Client: The target is a HEPN domain protein from the TACK group.

Target sequence: MSLDKVRSLLNQAEDIKVACYDKCISSSYFSCRMMVEIFLRSMGIGQLPRRDDKLANLLRNQGLREEADTLLFLYDMRKKADYGWSIAGKEEAEESLKAAKSLISSISGRMKLKLI

Starting minibinder sequence: SSELEKKFSDTQLDFFYAIFRLAMVFATEEQKPEVQRKFNEIMAKALEKSFAEVFSELAEKVLAPVFKENLGGPALKPMAETMKDAKDEYANQ

This is the structural model for those sequences.
């Protein structure tokens, strides 16, 4: 296998990592969006706004200010990744995943207390 | 992976992975291998199914069990309503 072919295969691997980072960011956002909607419905709010800023305000009304900020951060990250403003990197994907895990875990804990 | 990208829109694939991610956060360490196994099993057959069929299988077979076990039965109704709305909105990409 020539050095040029080895370099080509390594470059393809870098492209796959880039594509995986974009999916990590987008799926992190949508998992949080779904979790937020599940939570708000569990609180009796049946008609949920489609706009993320209005959804975040509903979270703030429930005392979930940090979670509202996290949702809007993830929304922003997903929009940047979707519109191709920049190629998502490993750090952006890890930050999005960490933020998503934090939001989902916090809301899950709140739901457990509510449903007891 | 490349064949899935030809059949499903980016947003549709994002939702498949989002359901898996949500289930993995809820899953206990003991539950995680079964969550991963079931997700892989459904996705291995996804090319034979519509978006709505794959989405429904993921919601019912991957997500609902961890919700029921970790949050209880009352959590299933708001989960199912949320999943149905997402499925209906994105079925025609």
């Amino acid at each position: 296998m020539s050095l040029d072919k080895v370099r080509s295969l390594l470059n393809q691997a870098e492209d796959i990592k880039v594509a995986c980072y974009d999916k990590c960011i987008s799926s992190s956002y949508f998992s949080c969006r779904m979790m937020v909607e599940i939570f708000l419905r569990s609180m009796g709010i049946g008609q949920l706004p489609r706009r993320d800023d209005k959804l975040a305000n509903l979270l703030r009304n429930q005392g979930l200010r940090e979670e509202a900020d996290t949702l809007l951060f993830l929304y922003d990250m997903r929009k940047k990744a979707d519109y191709g403003w920049s190629i998502a990197g490993k750090e952006e994907a890890e930050e999005s995943l960490k933020a998503a895990k934090s939001l989902i875990s916090s809301i899950s804990g709140r739901m457990k207390l509510k449903l007891i | 992976s490349s064949e899935l990208e030809k059949k499903f829109s980016d947003t549709q694939l994002d939702f498949f992975y989002a359901i898996f991610r949500l289930a993995m956060v809820f899953a206990t360490e003991e539950q995680k291998p079964e969550v991963q196994r079931k997700f892989n099993e459904i996705m291995a057959k996804a090319l034979e199914k519509s978006f709505a069929e794959v989405f429904s299988e993921l919601a019912e077979k991957v997500l609902a069990p961890v919700f029921k076990e970790n949050l209880g039965g009352p959590a299933l109704k708001p989960m199912a309503e949320t999943m149905k709305d997402a499925k209906d909105e994105y079925a025609n990409q």

Consultant: All structures and binding outcomes here are computed predictions, not experimental measurements.

Client: The first candidate changes binder glutamate 81, which only grazes target Arg41, to glutamine. How does it stack up against the starting design?

Consultant: Roughly level in predicted binding, so the start remains the incumbent, our best design so far. Gln81 also just brushes that arginine, suggesting the charge here matters little.

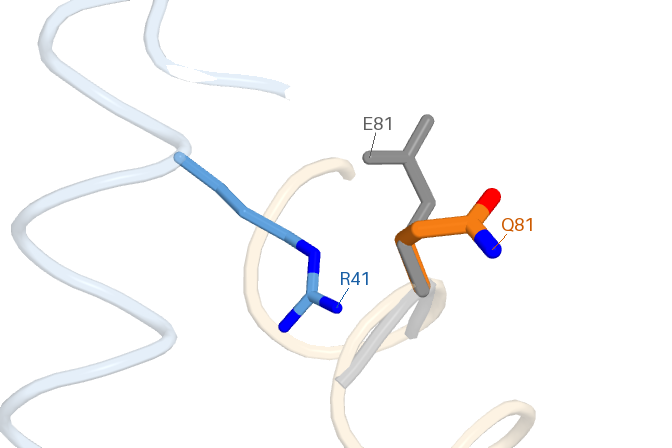
Glutamate 81 to glutamine beside target Arg41, with the old side chain gray, the new one orange and the target blue. Only one of the repeated predictions is pictured each time, with dashes for its possible hydrogen bonds; the description keeps to bonds found in a majority of the models.

Client: Binder Arg21 hydrogen-bonds to target Ser27 and lies against Ser28, Ser31 and Leu97, while binder Ala75 skims target Met111 and Leu115. What is expected from arginine 21 to serine plus alanine 75 to isoleucine?

Consultant: Greatly diminished predicted binding. Ile75 reaches target Ile38, Met111 and Leu115, but Ser21 keeps only a faint touch on target Ser31. Lost packing may contribute, though the mutations are not separated.

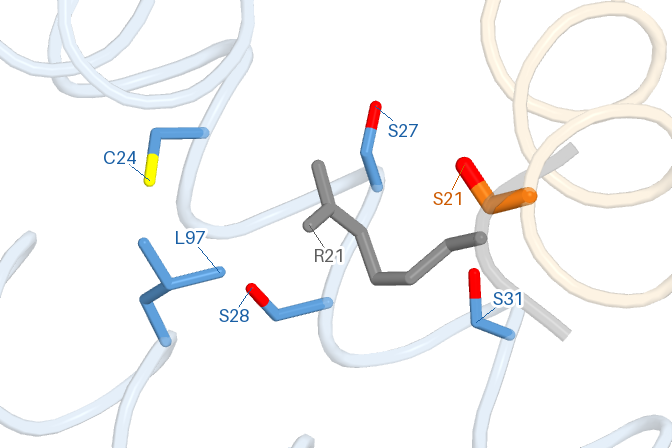
Arginine 21 to serine, with target Ser27, Ser28, Ser31 and Leu97.

Client: Binder Ala18 sits against target Ser27, Phe30 and Ser31. Imagine alanine 18 to glycine with alanine 75 to phenylalanine. How would affinity compare?

Consultant: It is predicted to be lower. Phe75 meets target Ser42, Met111, Lys114 and Leu115, while Gly18 hardly reaches the target. Glycine removes a packing methyl and can loosen helices, but either mutation could be responsible.

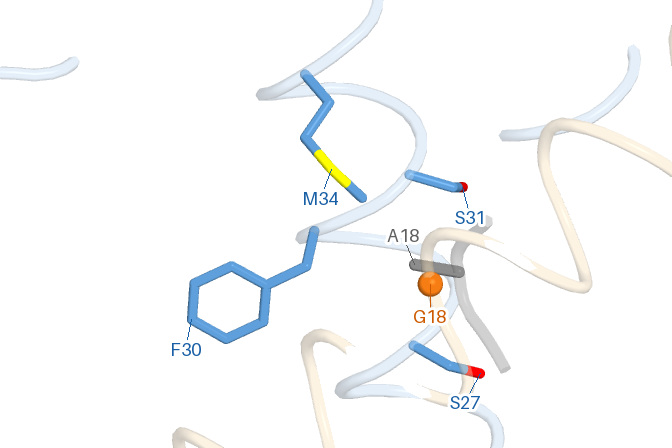
Alanine 18 to glycine, with target Ser27, Phe30, Ser31 and Met34.

Client: Binder Phe67 rests on target Ile38. Predict the effect of phenylalanine 67 to leucine on complex formation.

Consultant: It is predicted to be strongly disfavored. No reliable bound arrangement emerges, so contacts cannot explain the loss.

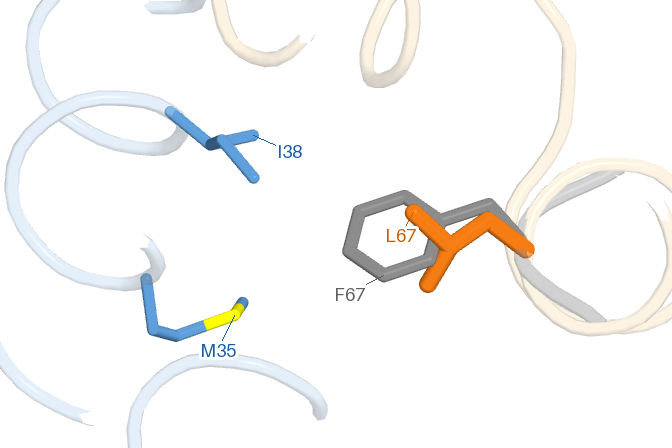
Phenylalanine 67 to leucine, overlaid on the incumbent's pose near target Met35 and Ile38.

Client: Binder Met79 also contacts target Ile38. Can I order methionine 79 to isoleucine with alanine 75 to leucine without losing binding?

Consultant: No, predicted binding drops sharply, and the binder's placement is uncertain. Added bulk and branching might crowd this patch, but neither mutation is isolated.

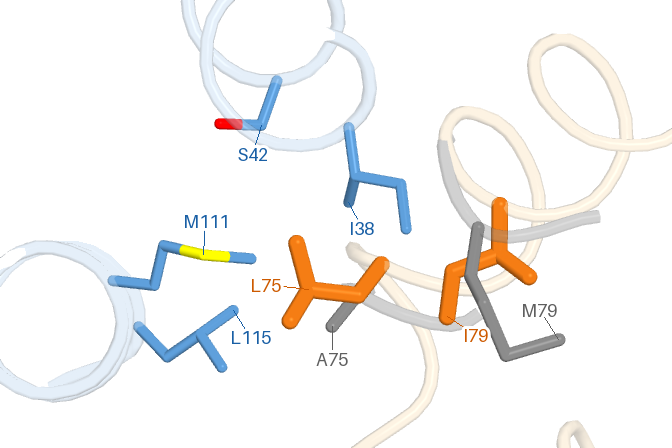
Alanine 75 to leucine and methionine 79 to isoleucine, with target Ile38, Ser42, Met111 and Leu115.

Client: Binder Leu22, next to Arg21, nestles against target Met35 and Ile104. How does arginine 21 to tyrosine plus leucine 22 to glutamine compare with the incumbent?

Consultant: Far behind it in the predictions. Tyr21 contacts target Ser31, Leu97 and Ala100, but Gln22 makes only glancing contacts. A polar amide plausibly suits that greasy patch poorly, though tyrosine may share the blame.

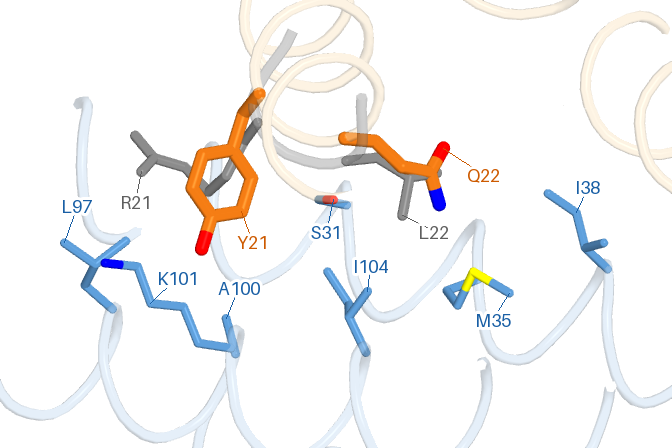
Arginine 21 to tyrosine and leucine 22 to glutamine, with target Ser31, Met35, Leu97 and Ile104.

Client: What is the expected outcome of binder alanine 18 to threonine, where the methyl meets target Ser27, Phe30 and Ser31?

Consultant: Much weaker predicted binding, with no dependable pose. The space probably fits alanine closely, with threonine too large and glycine perhaps too small.

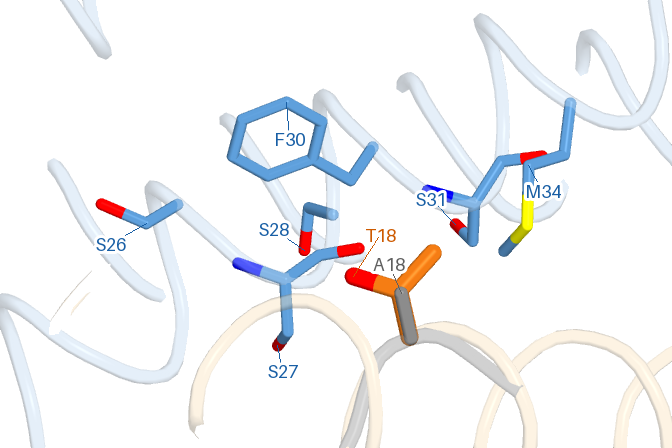
Alanine 18 to threonine, overlaid on the incumbent's pose near target Ser27, Phe30 and Ser31.

Client: Binder Phe15 lies on target Phe30 and Met34, and binder Leu71 on target Met111 and Lys112. Imagine phenylalanine 15 to methionine with leucine 71 to methionine. Where would affinity stand?

Consultant: Far lower, as computed, and without a trustworthy complex. Flexible methionines may fill these sites less firmly, but their separate effects are unknown.

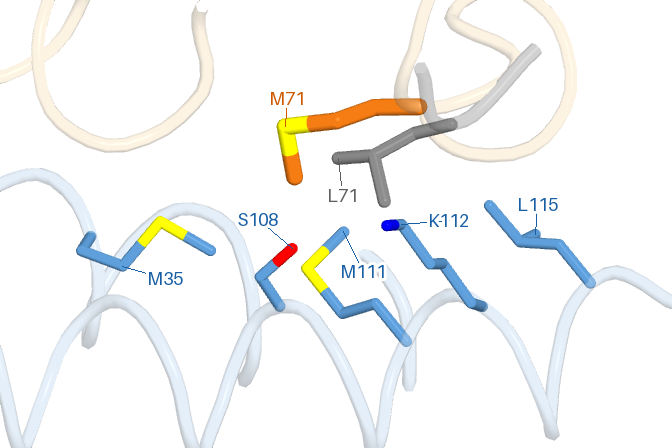
Leucine 71 to methionine, overlaid on the incumbent's pose near target Met111 and Lys112.

Client: Binder Tyr90 grazes target Phe30, as binder Ala75 does target Met111 and Leu115. Predict complex formation after alanine 75 to isoleucine and tyrosine 90 to isoleucine.

Consultant: It is predicted to be heavily disfavored, with no clear docking. Every candidate enlarging position 75 has fallen behind, hinting at limited room, although each carries a second mutation.

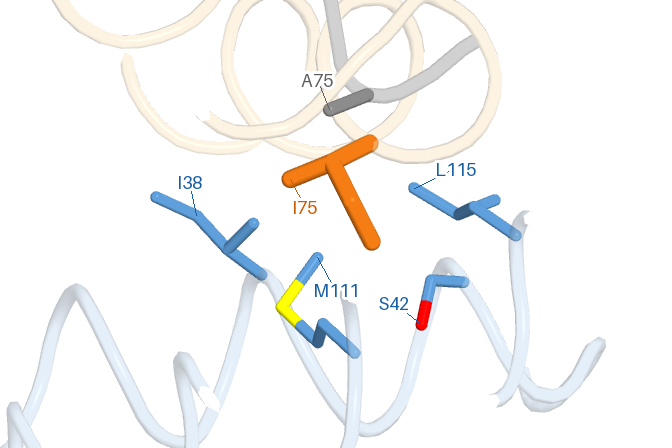
Alanine 75 to isoleucine, overlaid on the incumbent's pose near target Ile38, Met111 and Leu115.

Client: Binder Pro78 sits against target Arg41 and Ser42. Can I safely order proline 78 to histidine?

Consultant: No, binding is expected to fall steeply. The bound geometry is unresolved, so crowding by the larger ring is only a guess.

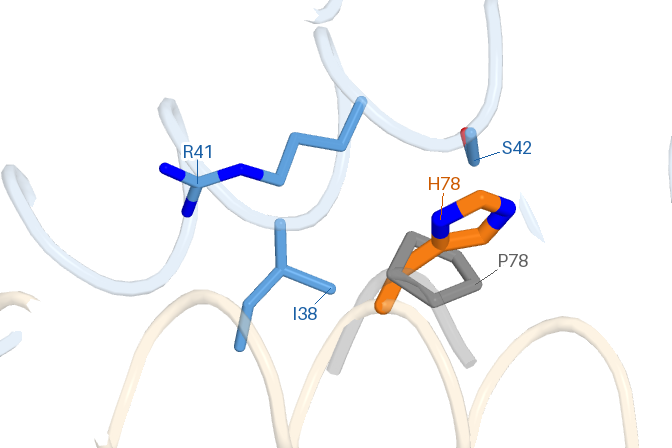
Proline 78 to histidine, with target Ile38, Arg41 and Ser42.

Client: At the same site, how does proline 78 to valine stack up against the incumbent?

Consultant: Behind it in predicted binding. Val78 keeps proline's partners and adds target Ile38, but binder Thr82 loses its hydrogen bond to target Arg41 and trades target Met34 for Glu37. Proline's compact shape may help seat this helix.

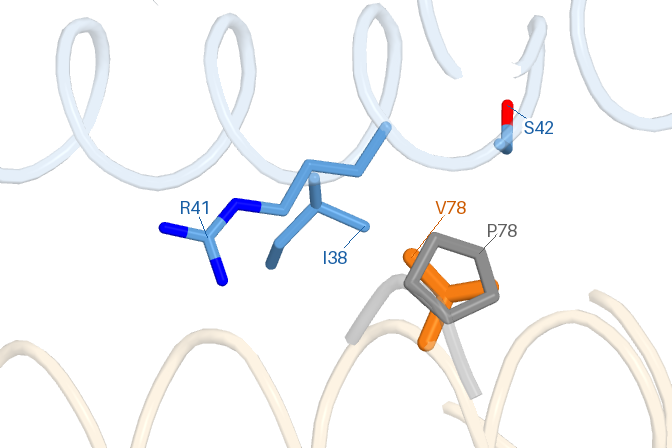
Proline 78 to valine, with target Ile38, Arg41 and Ser42.

Client: What should I expect from binder arginine 21 to isoleucine alone, given arginine's hydrogen bond to target Ser27 and contacts with Ser28, Ser31 and Leu97?

Consultant: Greatly improved predicted binding, making this the new incumbent. Ile21 fits against target Ser27, Ser31 and Leu97. Hydrogen bonds involving backbone atoms appear between binder Asp10 and target Lys23, and between binder Asp14 and target Ser27. A compact, branched side chain probably lets the helices settle together while still covering the site.

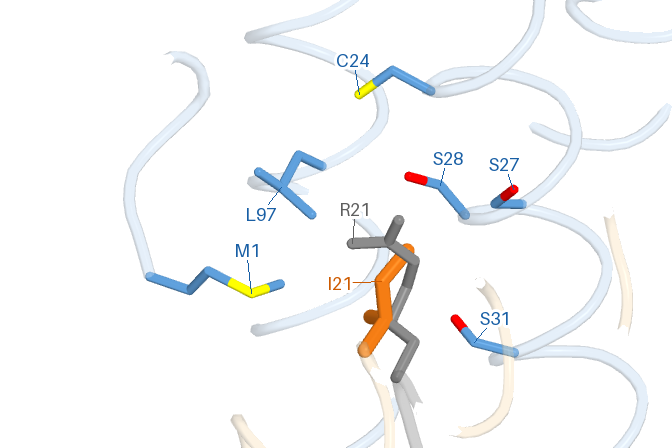
Arginine 21 to isoleucine, with target Ser27, Ser31 and Leu97.

Client: Binder Ser1 has no lasting target contact, and Phe67 rests on target Ile38. Imagine the new incumbent with serine 1 to aspartate and phenylalanine 67 to serine. How would affinity compare?

Consultant: Predicted affinity is comparable, so the incumbent stays. Ser67 loses touch with the target, the pose shifts, and Asp1 forms a salt bridge with target Lys5 and a backbone hydrogen bond with target Met1. These gains may offset the missing ring.

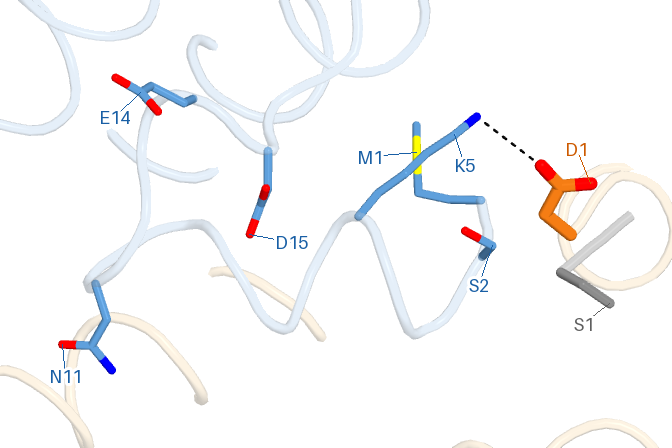
Serine 1 to aspartate, with target Met1, Ser2 and Lys5.

Client: Binder Phe15 contacts target Phe30 and Met34, while binder Phe26 contacts target Met35, Ile104 and Ser108. Predict the outcome of phenylalanine 15 to leucine with phenylalanine 26 to isoleucine.

Consultant: Complex formation is predicted to be favored, and both mutations join Ile21 in the incumbent. The new side chains keep those partners except Ser108. Target Met34 gains binder Ala18, Ile19 and Phe55 as neighbors while losing Leu22. Smaller hydrophobic groups may allow a closer fit, though neither mutation earns the credit alone.

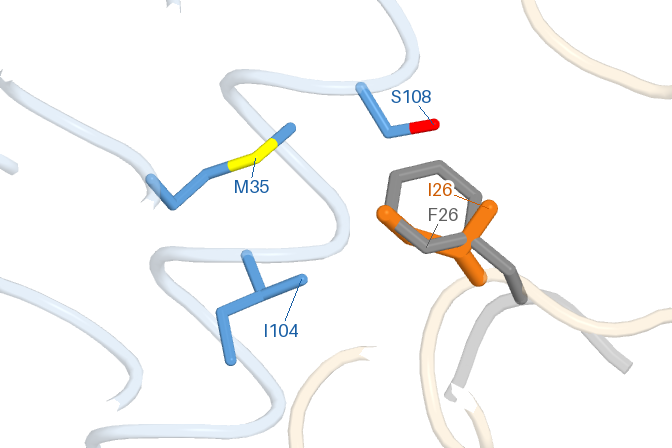
Phenylalanine 26 to isoleucine, with target Met35, Ile104 and Ser108.

Client: Neither Ser1 nor Met43 of the binder steadily touches the target. How does serine 1 to tyrosine plus methionine 43 to serine fare against this incumbent?

Consultant: Roughly level in the predictions, so neither is kept. The replacements also make no stable target contact, which likely explains the tie.

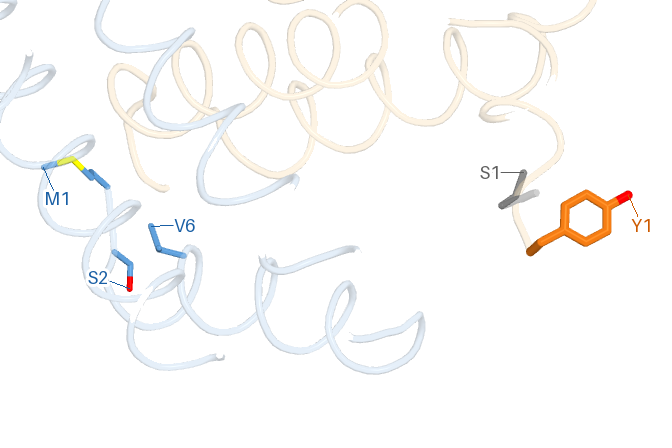
Serine 1 to tyrosine, with target Met1, Ser2 and Val6.

Client: Binder Leu71 now lies against target Ser108, Met111 and Lys112. What is expected from leucine 71 to phenylalanine?

Consultant: Essentially unchanged predicted binding, and leucine stays. The ring adds target Met35 and Leu115, but binder Pro78 loses target Ile38 and binder Thr82 loses target Met34. Gains and losses may cancel.

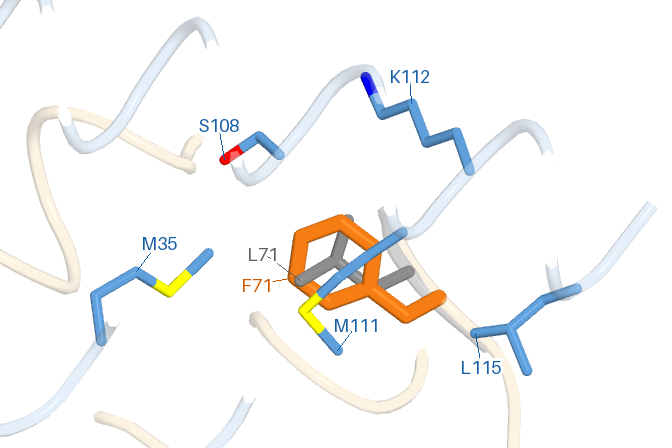
Leucine 71 to phenylalanine, with target Met35, Ser108, Met111, Lys112 and Leu115.

Client: Binder Thr11 touches target Phe30, and binder Ile21 covers target Ser27, Ser31 and Leu97. Imagine threonine 11 to arginine with isoleucine 21 to threonine. What happens to affinity?

Consultant: Modelled affinity is about the same, leaving the incumbent in place. Arg11 keeps its contact and pairs with target Asp82, though close to the like-charged target Arg78. Thr21 retains only target Ser31, while binder Phe20 gains target Leu10 and Asn11. Threonine's isoleucine-like branching may suffice, or the new contacts may compensate.

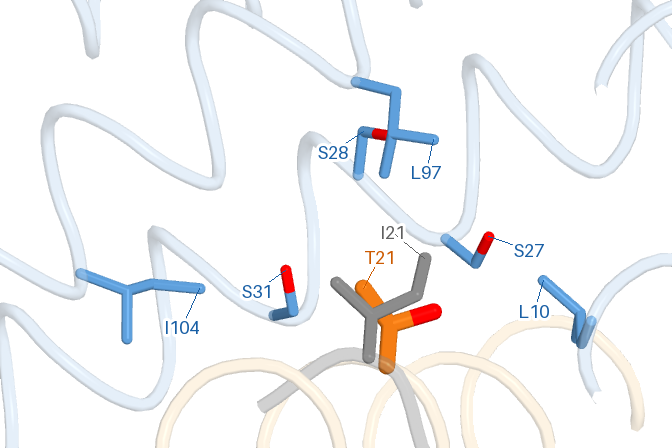
Isoleucine 21 to threonine, with target Ser27, Ser31 and Leu97.

Client: Predict the effect of binder threonine 11 to phenylalanine, again at the contact with target Phe30.

Consultant: Complex formation is predicted to be unaffected, so threonine remains. Phe11 meets the same ring, and target Lys23 switches its salt bridge from binder Asp14 to Asp10. Position 11 seems tolerant of varied chemistry.

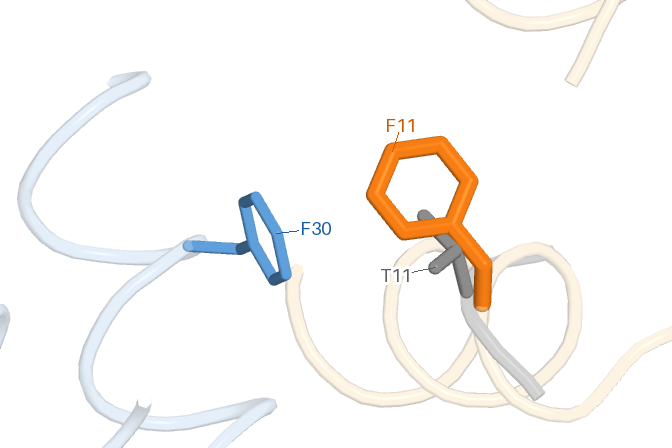
Threonine 11 to phenylalanine, with target Phe30.

Client: Binder Asp14 forms a salt bridge with target Lys23, touches Ser26 and Phe30, and shares a backbone hydrogen bond with Ser27. Binder Gln36 skims target Gln12. Can I order aspartate 14 to asparagine with glutamine 36 to threonine without losing binding?

Consultant: Yes, binding is predicted to hold steady, though the incumbent stays. Thr36 has no persistent target contact. Asn14 keeps everything except the salt bridge, which binder Asp10 takes over, possibly cushioning the loss.

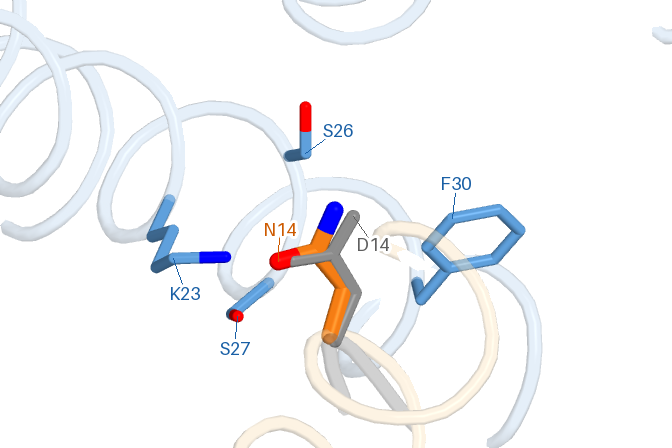
Aspartate 14 to asparagine, with target Lys23, Ser26, Ser27 and Phe30.

Client: Which candidate ranks best overall?

Consultant: The one combining arginine 21 to isoleucine, phenylalanine 15 to leucine and phenylalanine 26 to isoleucine. Its predicted binding is far better than the start's, and its interface is modelled with confidence.

Final sequence: SSELEKKFSDTQLDLFYAIFILAMVIATEEQKPEVQRKFNEIMAKALEKSFAEVFSELAEKVLAPVFKENLGGPALKPMAETMKDAKDEYANQ

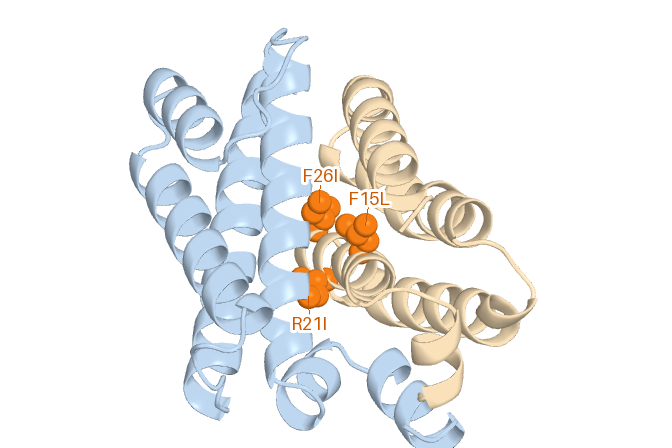
The final complex, with the target pale blue, the binder pale orange and the side chains that differ from the start as orange spheres.

Client: What does this target want from a binder?

Consultant: The predictions favor a closely fitting hydrophobic helix face across target Phe30, Met34, Met35, Leu97 and Ile104. The clearest preferences on the binder are small alanine at 18 and a compact, branched residue such as isoleucine at 21. Leu15 and Ile26 are favored as a pair, with Ile19, Leu22 and Val25 completing the face.

Alongside it, binder Phe67, Pro78, Met79 and Thr82 surround target Ile38, and binder Leu71 covers target Met111. Acidic binder residues meet the target's positive charges: Asp14 or Asp10 with Lys23, Asp85 with Arg41, and Glu89 with Arg50.

The predictions argue against threonine at 18, leucine at 67, and histidine or valine at 78. Less certainly, because the mutations come in pairs, they discourage glycine at 18, glutamine at 22 and extra bulk at 75. Overall, they appear to favor a close fit over simply adding contacts.